Target, Protein tas (possibly one domain of it): MKYRPLGDSDINVSEICLGTMTWGEQNTESEAFAQMDFALEQGVTFWDTAELYAVPPKPDTYGATERIIGHYFKQHGRRDQVVLASKIAGPGEFVQHIRNGQTRFTRETLTEALEASLTRLNTDYLDLYQLHWPERHTNYFGQLGFTPPTETEQNLTPLVETLRTLADLIKAGKIRSYGLSNETAWGTMKVIGLCDQLGLPKPVSVQNPYNLLNRSYEVGLAEVAYRENVGCLAYSPLAFGVLTGKYRQGQRPEHARITLFPRFDRYFNPQADAATEAYVSLAAELDLTPTQLALAYVNSRPFVTSNIIGATNLEQLAENIASHQVSLSDDALKQIEAIHQRYPNPGP
Starting design, a minibinder of 86 residues: RRRHSSSSDRSFRKALAALRRAKKNNSPEDFYQFLEYFFAFFSDDSDGGPDDDDAFFLEGLAFMSPDDLLAFFGLDDDDDDDDLRR

Predicted starting complex, target first:
Amino acid sequence: MKYRPLGDSDINVSEICLGTMTWGEQNTESEAFAQMDFALEQGVTFWDTAELYAVPPKPDTYGATERIIGHYFKQHGRRDQVVLASKIAGPGEFVQHIRNGQTRFTRETLTEALEASLTRLNTDYLDLYQLHWPERHTNYFGQLGFTPPTETEQNLTPLVETLRTLADLIKAGKIRSYGLSNETAWGTMKVIGLCDQLGLPKPVSVQNPYNLLNRSYEVGLAEVAYRENVGCLAYSPLAFGVLTGKYRQGQRPEHARITLFPRFDRYFNPQADAATEAYVSLAAELDLTPTQLALAYVNSRPFVTSNIIGATNLEQLAENIASHQVSLSDDALKQIEAIHQRYPNPGP
Amino acid sequence: RRRHSSSSDRSFRKALAALRRAKKNNSPEDFYQFLEYFFAFFSDDSDGGPDDDDAFFLEGLAFMSPDDLLAFFGLDDDDDDDDLRR
Repeated sequence: MKYRPLGDSDINVSEICLGTMTWGEQNTESEAFAQMDFALEQGVTFWDTAELYAVPPKPDTYGATERIIGHYFKQHGRRDQVVLASKIAGPGEFVQHIRNGQTRFTRETLTEALEASLTRLNTDYLDLYQLHWPERHTNYFGQLGFTPPTETEQNLTPLVETLRTLADLIKAGKIRSYGLSNETAWGTMKVIGLCDQLGLPKPVSVQNPYNLLNRSYEVGLAEVAYRENVGCLAYSPLAFGVLTGKYRQGQRPEHARITLFPRFDRYFNPQADAATEAYVSLAAELDLTPTQLALAYVNSRPFVTSNIIGATNLEQLAENIASHQVSLSDDALKQIEAIHQRYPNPGP
Repeated sequence: RRRHSSSSDRSFRKALAALRRAKKNNSPEDFYQFLEYFFAFFSDDSDGGPDDDDAFFLEGLAFMSPDDLLAFFGLDDDDDDDDLRR
């Protein structure tokens, strides 16, 4: 297991990050405990959660994932072995149960959200606190292109208030660092530039999608990562599971049900299908599972600090973690590049 | 173990019914029901059950309004509006 600096900080993270989104819905506490134990045994010391989890977002399971992690720390006392990341939810219709719909990044909401997360997690600090998505309208969560809003956005929190509050939370010792998530190159540089002007701590990371079907992080954010020393935390490395091969034609006889709705072309389209078949064939040629090829590629990127993986069971988790042992030859990387040139970013 | 297509179809029909109620009533509770039923549908249609990437897809759908979701599923018949949209 390799360990890397998280941006411009003294925090070192494992190259594999444990995702937690399903804990408290699909996964029980005992299943999650088994995953946390196994992850630490494998040297996966970087764990990512959020107040929003478990998914799907709803009142009944709000904060359940953080509570499960908190129970783990209470029983096992291993908090100091973990680099723990959590997130504050941004605005959205699906988060009206969170703080009575007050999910912008004001001083009051950041302070309230963090204290509630620390309570659920049974700890007095976070290593990384992330803004889960921007307040402003932008291209995130399955949107590759930016479309300007048709109405003037109202009640956006001034970034200065948000950044000063995060700085105060660092100074108070409640968080060691902060990061961005579902952010653009423009939004990231806007934050960095304002921090430079005001002498405030910079974000150490951006958590965004990155996989063989969506390499759009390379277009702008990869350069930001290099020049500004802002770590890439890659999520969805298996592209909604598509890169496992589980949705391939002939393996999903009911796949046609999804295609009855033409708007799904963004997620399950002929170009994504063709790219997936090419990657599955390449994995077989390299004596790898499709999962291991997809994860190893993300692990190999020079701008990726940590690859966020999750699993529903220990067998999947073991396979996903074992991807850190896979080395891709220059010839394998050339073949991946050739597939990408034929099918550039066919998935979200 | 095997999933039945009638179980998937039932979950999807419940999801659409909840989505239509969420639009009609401007109802956060019906929207949460949509997400829950659609997650059940999407998970059933996914061999080996749902994983973290399935959860990410559903999180992305939660950012869409009921009107945008109905249009997304190809079920919006109100597109003859004179105003610019989408």

The site on the target combines greasy and charged surface. Loops supply Met21, Pro56, Pro57, Phe94, Phe240 and Lys246, and helices supply Arg257, Leu260, Arg263 and Phe264. Structures and binding changes alike are computed here, and no measurement has confirmed them. The starting design has no reliable predicted placement on the target, so its contacts cannot be described. Each step below is compared with the parent, the best design so far.

The first step makes the edit E36D in binder helix 2, shortening an acidic side chain whose contacts are unknown. It is predicted to be neutral, and the parent stays as it was. The placement remains unreliable, so the contacts offer no explanation; the charge, at least, is unchanged.

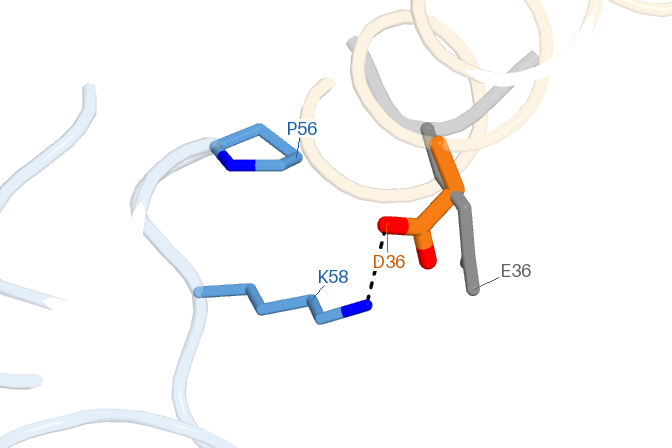
Close-up of E36D, with the old side chain in gray, the new one in orange and the target's Pro56 and Lys58 in blue. In every panel, a dashed line is a polar contact in that particular model; the text counts only contacts that most of the models share.

Next comes D51T, in the loop before binder helix 3, which replaces an acid with a small, neutral, polar residue. Asp51 has no dependable contacts to lose. The prediction shows no real change, and the edit is not kept. With the binder still not reliably placed, the cause stays open.

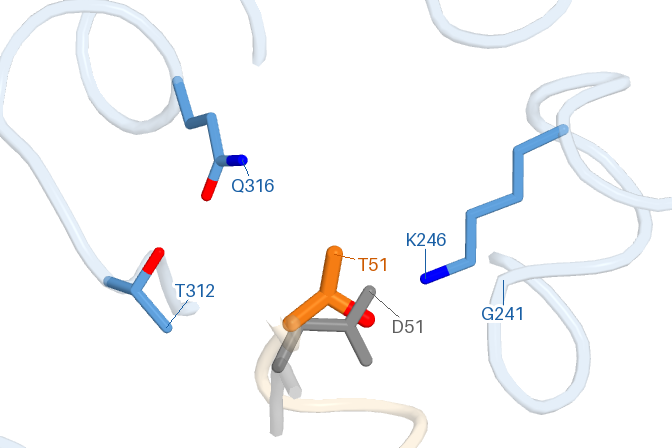
Close-up of D51T, with the target's Gly241, Lys246, Thr312 and Gln316.

Two edits in helix 3 follow together, F57W+F63H. The first enlarges an aromatic side chain; the second swaps Phe for the smaller, more polar His. The pair is predicted to be neutral and is set aside. No dependable contacts appear, so neither position can be judged from this step.

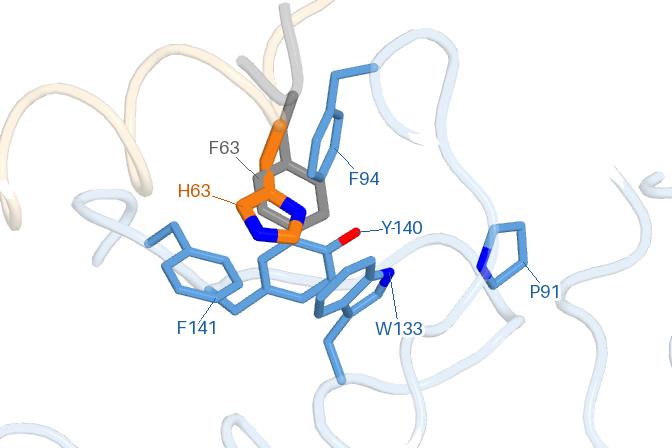
Close-up of F63H, with the target's Pro91, Phe94, Trp133, Tyr140 and Phe141.

The edit D52Y, at the start of helix 3, exchanges a small acid for a large aromatic residue with a hydroxyl. What Asp52 touched is unknown. The design comes out ahead in the prediction, and D52Y joins the parent. The complex now has a describable interface: Tyr52 lies against target Gly19, Met21, Thr22, Gly310 and Ala311, and its side chain hydrogen-bonds to the backbone of Thr20. A likely reason is that the aromatic ring covers this mostly small, uncharged patch better than a charged side chain can.

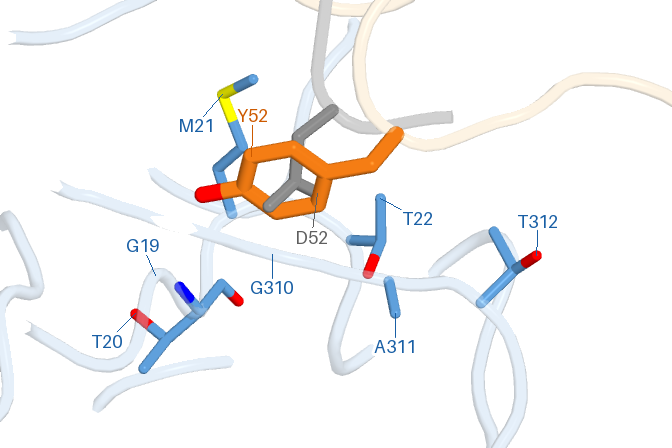
Close-up of D52Y, with the target's Gly19, Thr20, Met21, Thr22, Gly310, Ala311 and Thr312.

F31I+F41Y changes two residues of helix 2. In the parent, Phe31 rests on target Phe94 and Phe41 on target His255. The double edit is predicted to be neutral, so the parent keeps both Phe residues. Ile31 shifts to target Glu93, while Tyr41 has no lasting contact. Neither original contact seems essential, perhaps because the rest of the interface compensates.

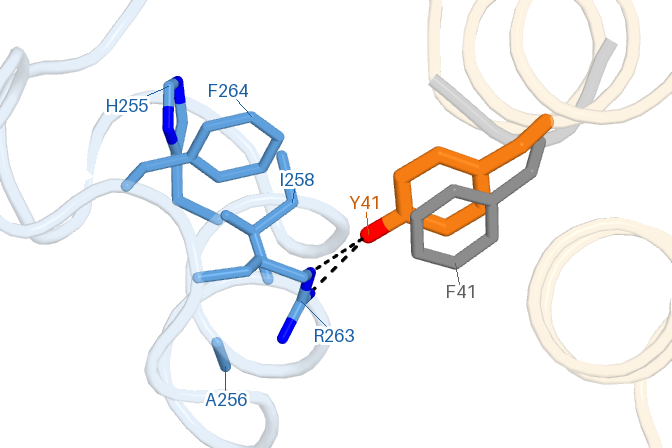
Close-up of F41Y, with the target's His255, Ala256, Ile258, Arg263 and Phe264.

Y52S returns to the position changed by D52Y, replacing Tyr52, with its five-residue contact patch and its hydrogen bond to Thr20, by a very small polar residue. It is predicted to be deleterious, and Tyr52 stays. The reliable placement disappears too. Ser keeps a hydroxyl but has no ring, which suggests that the aromatic surface matters here.

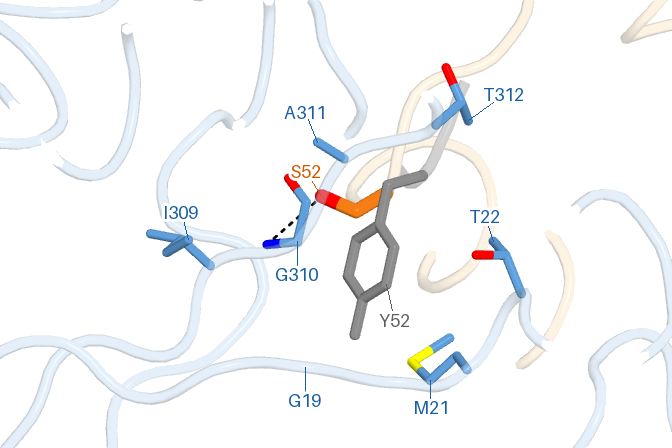
Close-up of Y52S, with the target's Gly19, Met21, Thr22, Ile309, Gly310, Ala311 and Thr312.

F38R+D53R introduces two positive charges. Phe38, in helix 2, has no lasting target contact, whereas Asp53, in helix 3, sits against target Leu238, Phe240 and Gly241. The pair is predicted to be strongly deleterious and is rejected. The placement is again lost. Arg53 may be poorly suited to a region that includes the positively charged Lys246, but F38R changes at the same time, so the blame cannot be assigned.

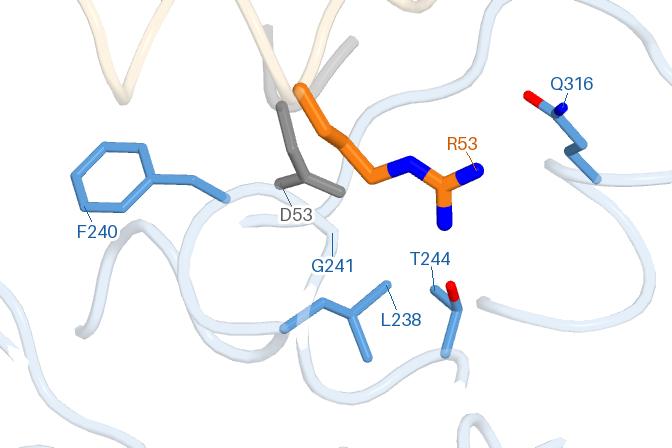
Close-up of D53R, with the target's Leu238, Phe240, Gly241, Thr244 and Gln316.

In F56E+P66T, Phe56 of helix 3 starts out against target Met21, Tyr235, Ser236 and Phe240, while Pro66 of helix 4 makes only marginal contact with target Glu93. Together the edits come out ahead in the prediction, and both enter the parent. Glu56 keeps touching Met21, Ser236 and Phe240 and adds side-chain hydrogen bonds to the backbone and side chain of Ser236. Thr66 hydrogen-bonds to Glu93 through both its backbone and its side chain. Elsewhere, Asp53 gains a salt bridge with Lys246 and Phe41 reaches Arg257, though Tyr52 loses its hydrogen bond to Thr20. The new polar contacts probably help, but the step does not separate the two edits.

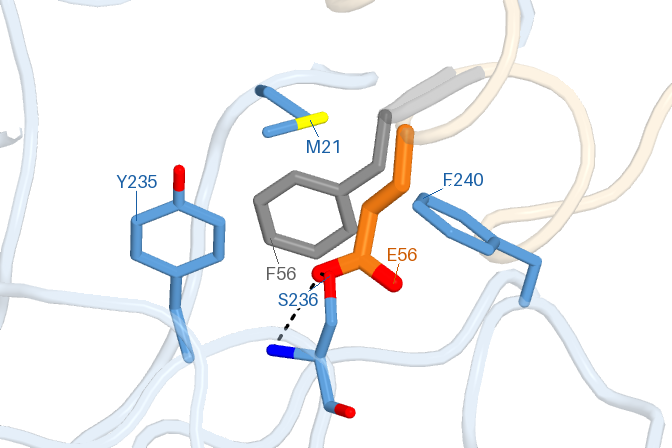
Close-up of F56E, with the target's Met21, Tyr235, Ser236 and Phe240.

A71E places an acid in helix 4, where Ala71 only grazes target Arg263. The prediction is level with the parent, which keeps Ala71. Glu71 forms no lasting contact, and Glu36 no longer rests on Lys58. The opposite charge of Arg263 might have favored Glu, yet no salt bridge appears.

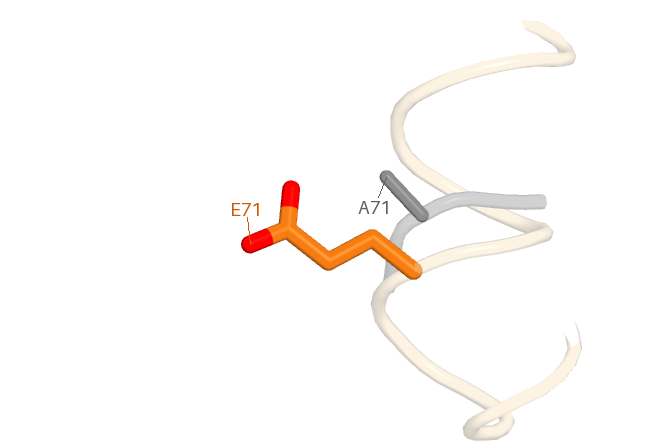
Close-up of A71E, a position with no target residue close enough to be drawn.

D53V+F72Y begins from an Asp53 that touches Phe240 and Gly241, hydrogen-bonds to the backbone of Gly241 and pairs with Lys246. Phe72, in helix 4, lies on target Arg263, Phe264 and Tyr267. The combination is predicted to be neutral and is not adopted. Val53 covers Leu238, Phe240 and Gly241, and neighboring Asp54 takes up the salt bridge with Lys246; Tyr72 keeps all three of Phe72's contacts. That replacement salt bridge may explain why losing the charge at 53 costs little.

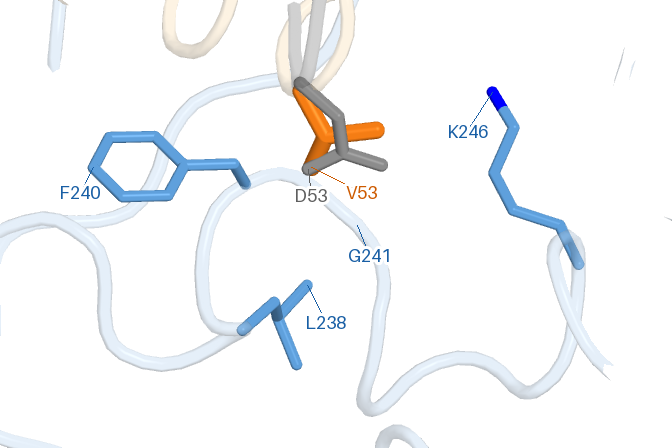
Close-up of D53V, with the target's Leu238, Phe240, Gly241 and Lys246.

D9Q+E36I edits Asp9 in helix 1, which makes slight contact with target Leu260, and Glu36, which lies along target Lys58 and forms a salt bridge with it but sits near the like-charged Asp60. It makes no predicted difference, and the parent is unchanged. Gln9 has no lasting contact; Ile36 still covers Lys58 without the salt bridge. Losing an attraction and a nearby repulsion together may roughly balance out.

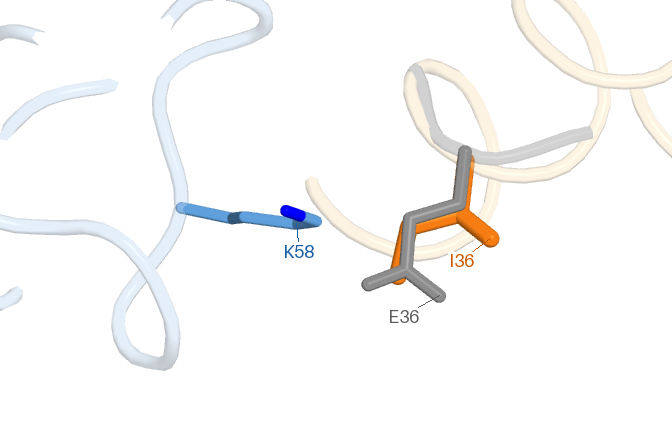
Close-up of E36I, with the target's Lys58.

H4R+F57Y pairs an edit at His4, which has no lasting target contact, with one at Phe57, which rests on target Phe240. The outcome is predicted to be neutral, so neither edit is carried forward. Arg4 remains without lasting contact, while Tyr57 touches Phe240 and Phe264. Tyr keeps the aromatic ring, a plausible reason for so little change.

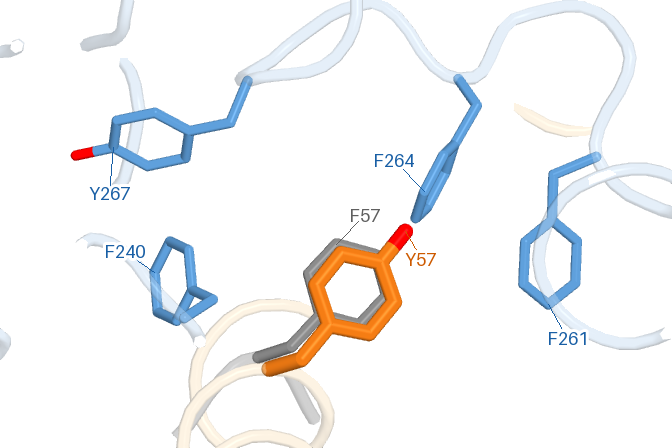
Close-up of F57Y, with the target's Phe240, Phe261, Phe264 and Tyr267.

R2E+F12Y affects helix 1, where Arg2 makes no lasting contact and Phe12 meets target Phe261. This too comes out even with the parent, which stays as it was. Glu2 contributes nothing visible, and Tyr12 still meets Phe261. The backbone hydrogen bond from Thr66 to Glu93 is lost, while Phe39, Phe41 and Phe57 gain contacts. Preserving the ring at 12 probably preserves its role.

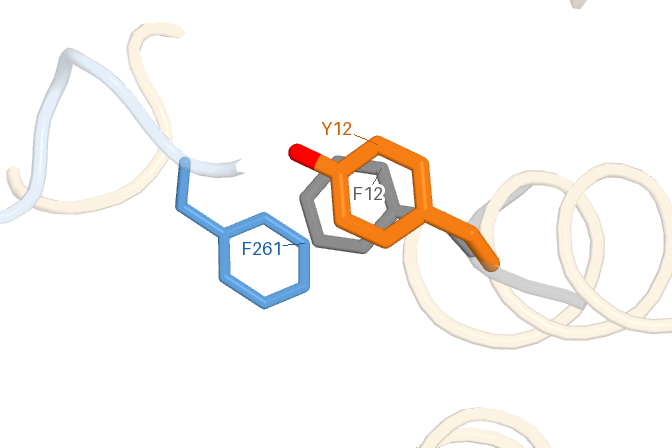
Close-up of F12Y, with the target's Phe261.

E36D+F72Y revisits two positions: Glu36, with its contact and salt bridge to Lys58, and Phe72, on Arg263, Phe264 and Tyr267. It is predicted to be neutral and is not retained. Asp36 keeps the salt bridge. Tyr72 loses Tyr267 but hydrogen-bonds to the backbone of Arg263 and Phe264. Similar chemistry at both positions fits a similar result.

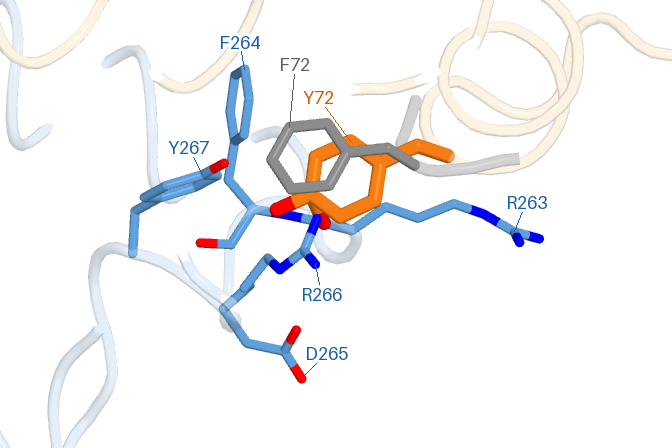
Close-up of F72Y, with the target's Arg263, Phe264, Asp265, Arg266 and Tyr267.

R2S+Y32W again changes the contact-free Arg2, together with Tyr32 of helix 2. Tyr32 lies on target Pro59, Phe94 and His97 and hydrogen-bonds to His97 and to the backbone of Gln96 and His97. The prediction finds no meaningful change, and Tyr32 remains. Trp32 covers Lys58, Pro59 and His97, with one hydrogen bond to the backbone of Phe94. Its larger ring may make up for the lost hydrogen bonds.

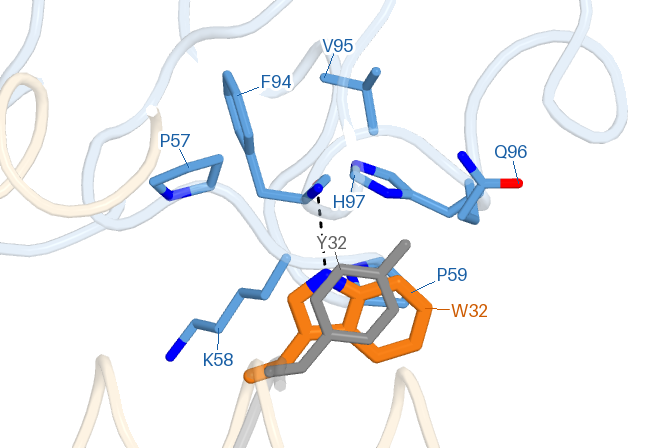
Close-up of Y32W, with the target's Pro57, Lys58, Pro59, Phe94, Val95, Gln96 and His97.

F31L+D51T alters Phe31, which rests on target Phe94, and Asp51, which forms a salt bridge with target Lys246. The pair is predicted to be beneficial, and both edits are carried forward. Leu31 touches Glu93 and Phe94, while Thr51 has only slight contact with Gln26, Lys246 and Thr312. Ser5 also gains His255, and Phe34 gains Phe94, though Phe63 loses Phe94. The contacts do not settle which edit matters, or why giving up a salt bridge goes with a gain.

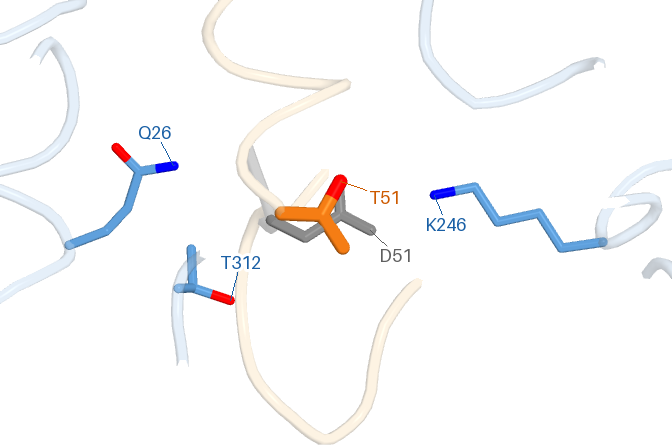
Close-up of D51T, with the target's Gln26, Lys246 and Thr312.

The best design overall is this last parent, which carries D52Y, F56E, P66T, F31L and D51T and is predicted to be far better than the start: RRRHSSSSDRSFRKALAALRRAKKNNSPEDLYQFLEYFFAFFSDDSDGGPTYDDAEFLEGLAFMSTDDLLAFFGLDDDDDDDDLRR

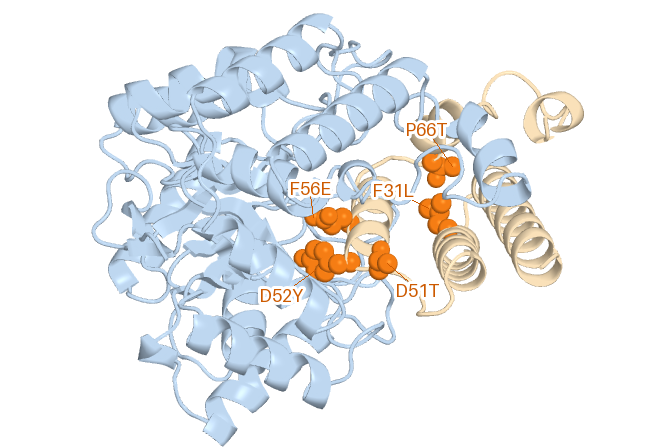
The whole complex, target pale blue and binder pale orange, with the side chains that differ from the starting design as orange spheres.

For this target, the predictions most clearly favor Tyr at 52, where a broad aromatic side chain covers the patch around Met21 and Gly310; Asp and Ser both fare worse. At 56 and 66 they favor Glu near Ser236 and Thr near Glu93, with credit shared between them. Leu31 beside Phe94 and Thr51 also share their credit: Ile31 was neutral alongside another edit, and Thr51 was neutral alone in the unplaced starting design.

Aromatic residues suit 12, 32, 57 and 72, where the aromatic swaps tried are neutral. Position 36, near Lys58, tolerates Glu, Asp or Ile. At 53, Asp can pair with Lys246 and Val is tolerated, but Arg is best avoided, with the caution that it was tried only alongside F38R. More broadly, the predictions favor filling the greasy patches and placing polar groups where they find a partner, as a charge added near an opposite one, as at 71, does not guarantee a contact.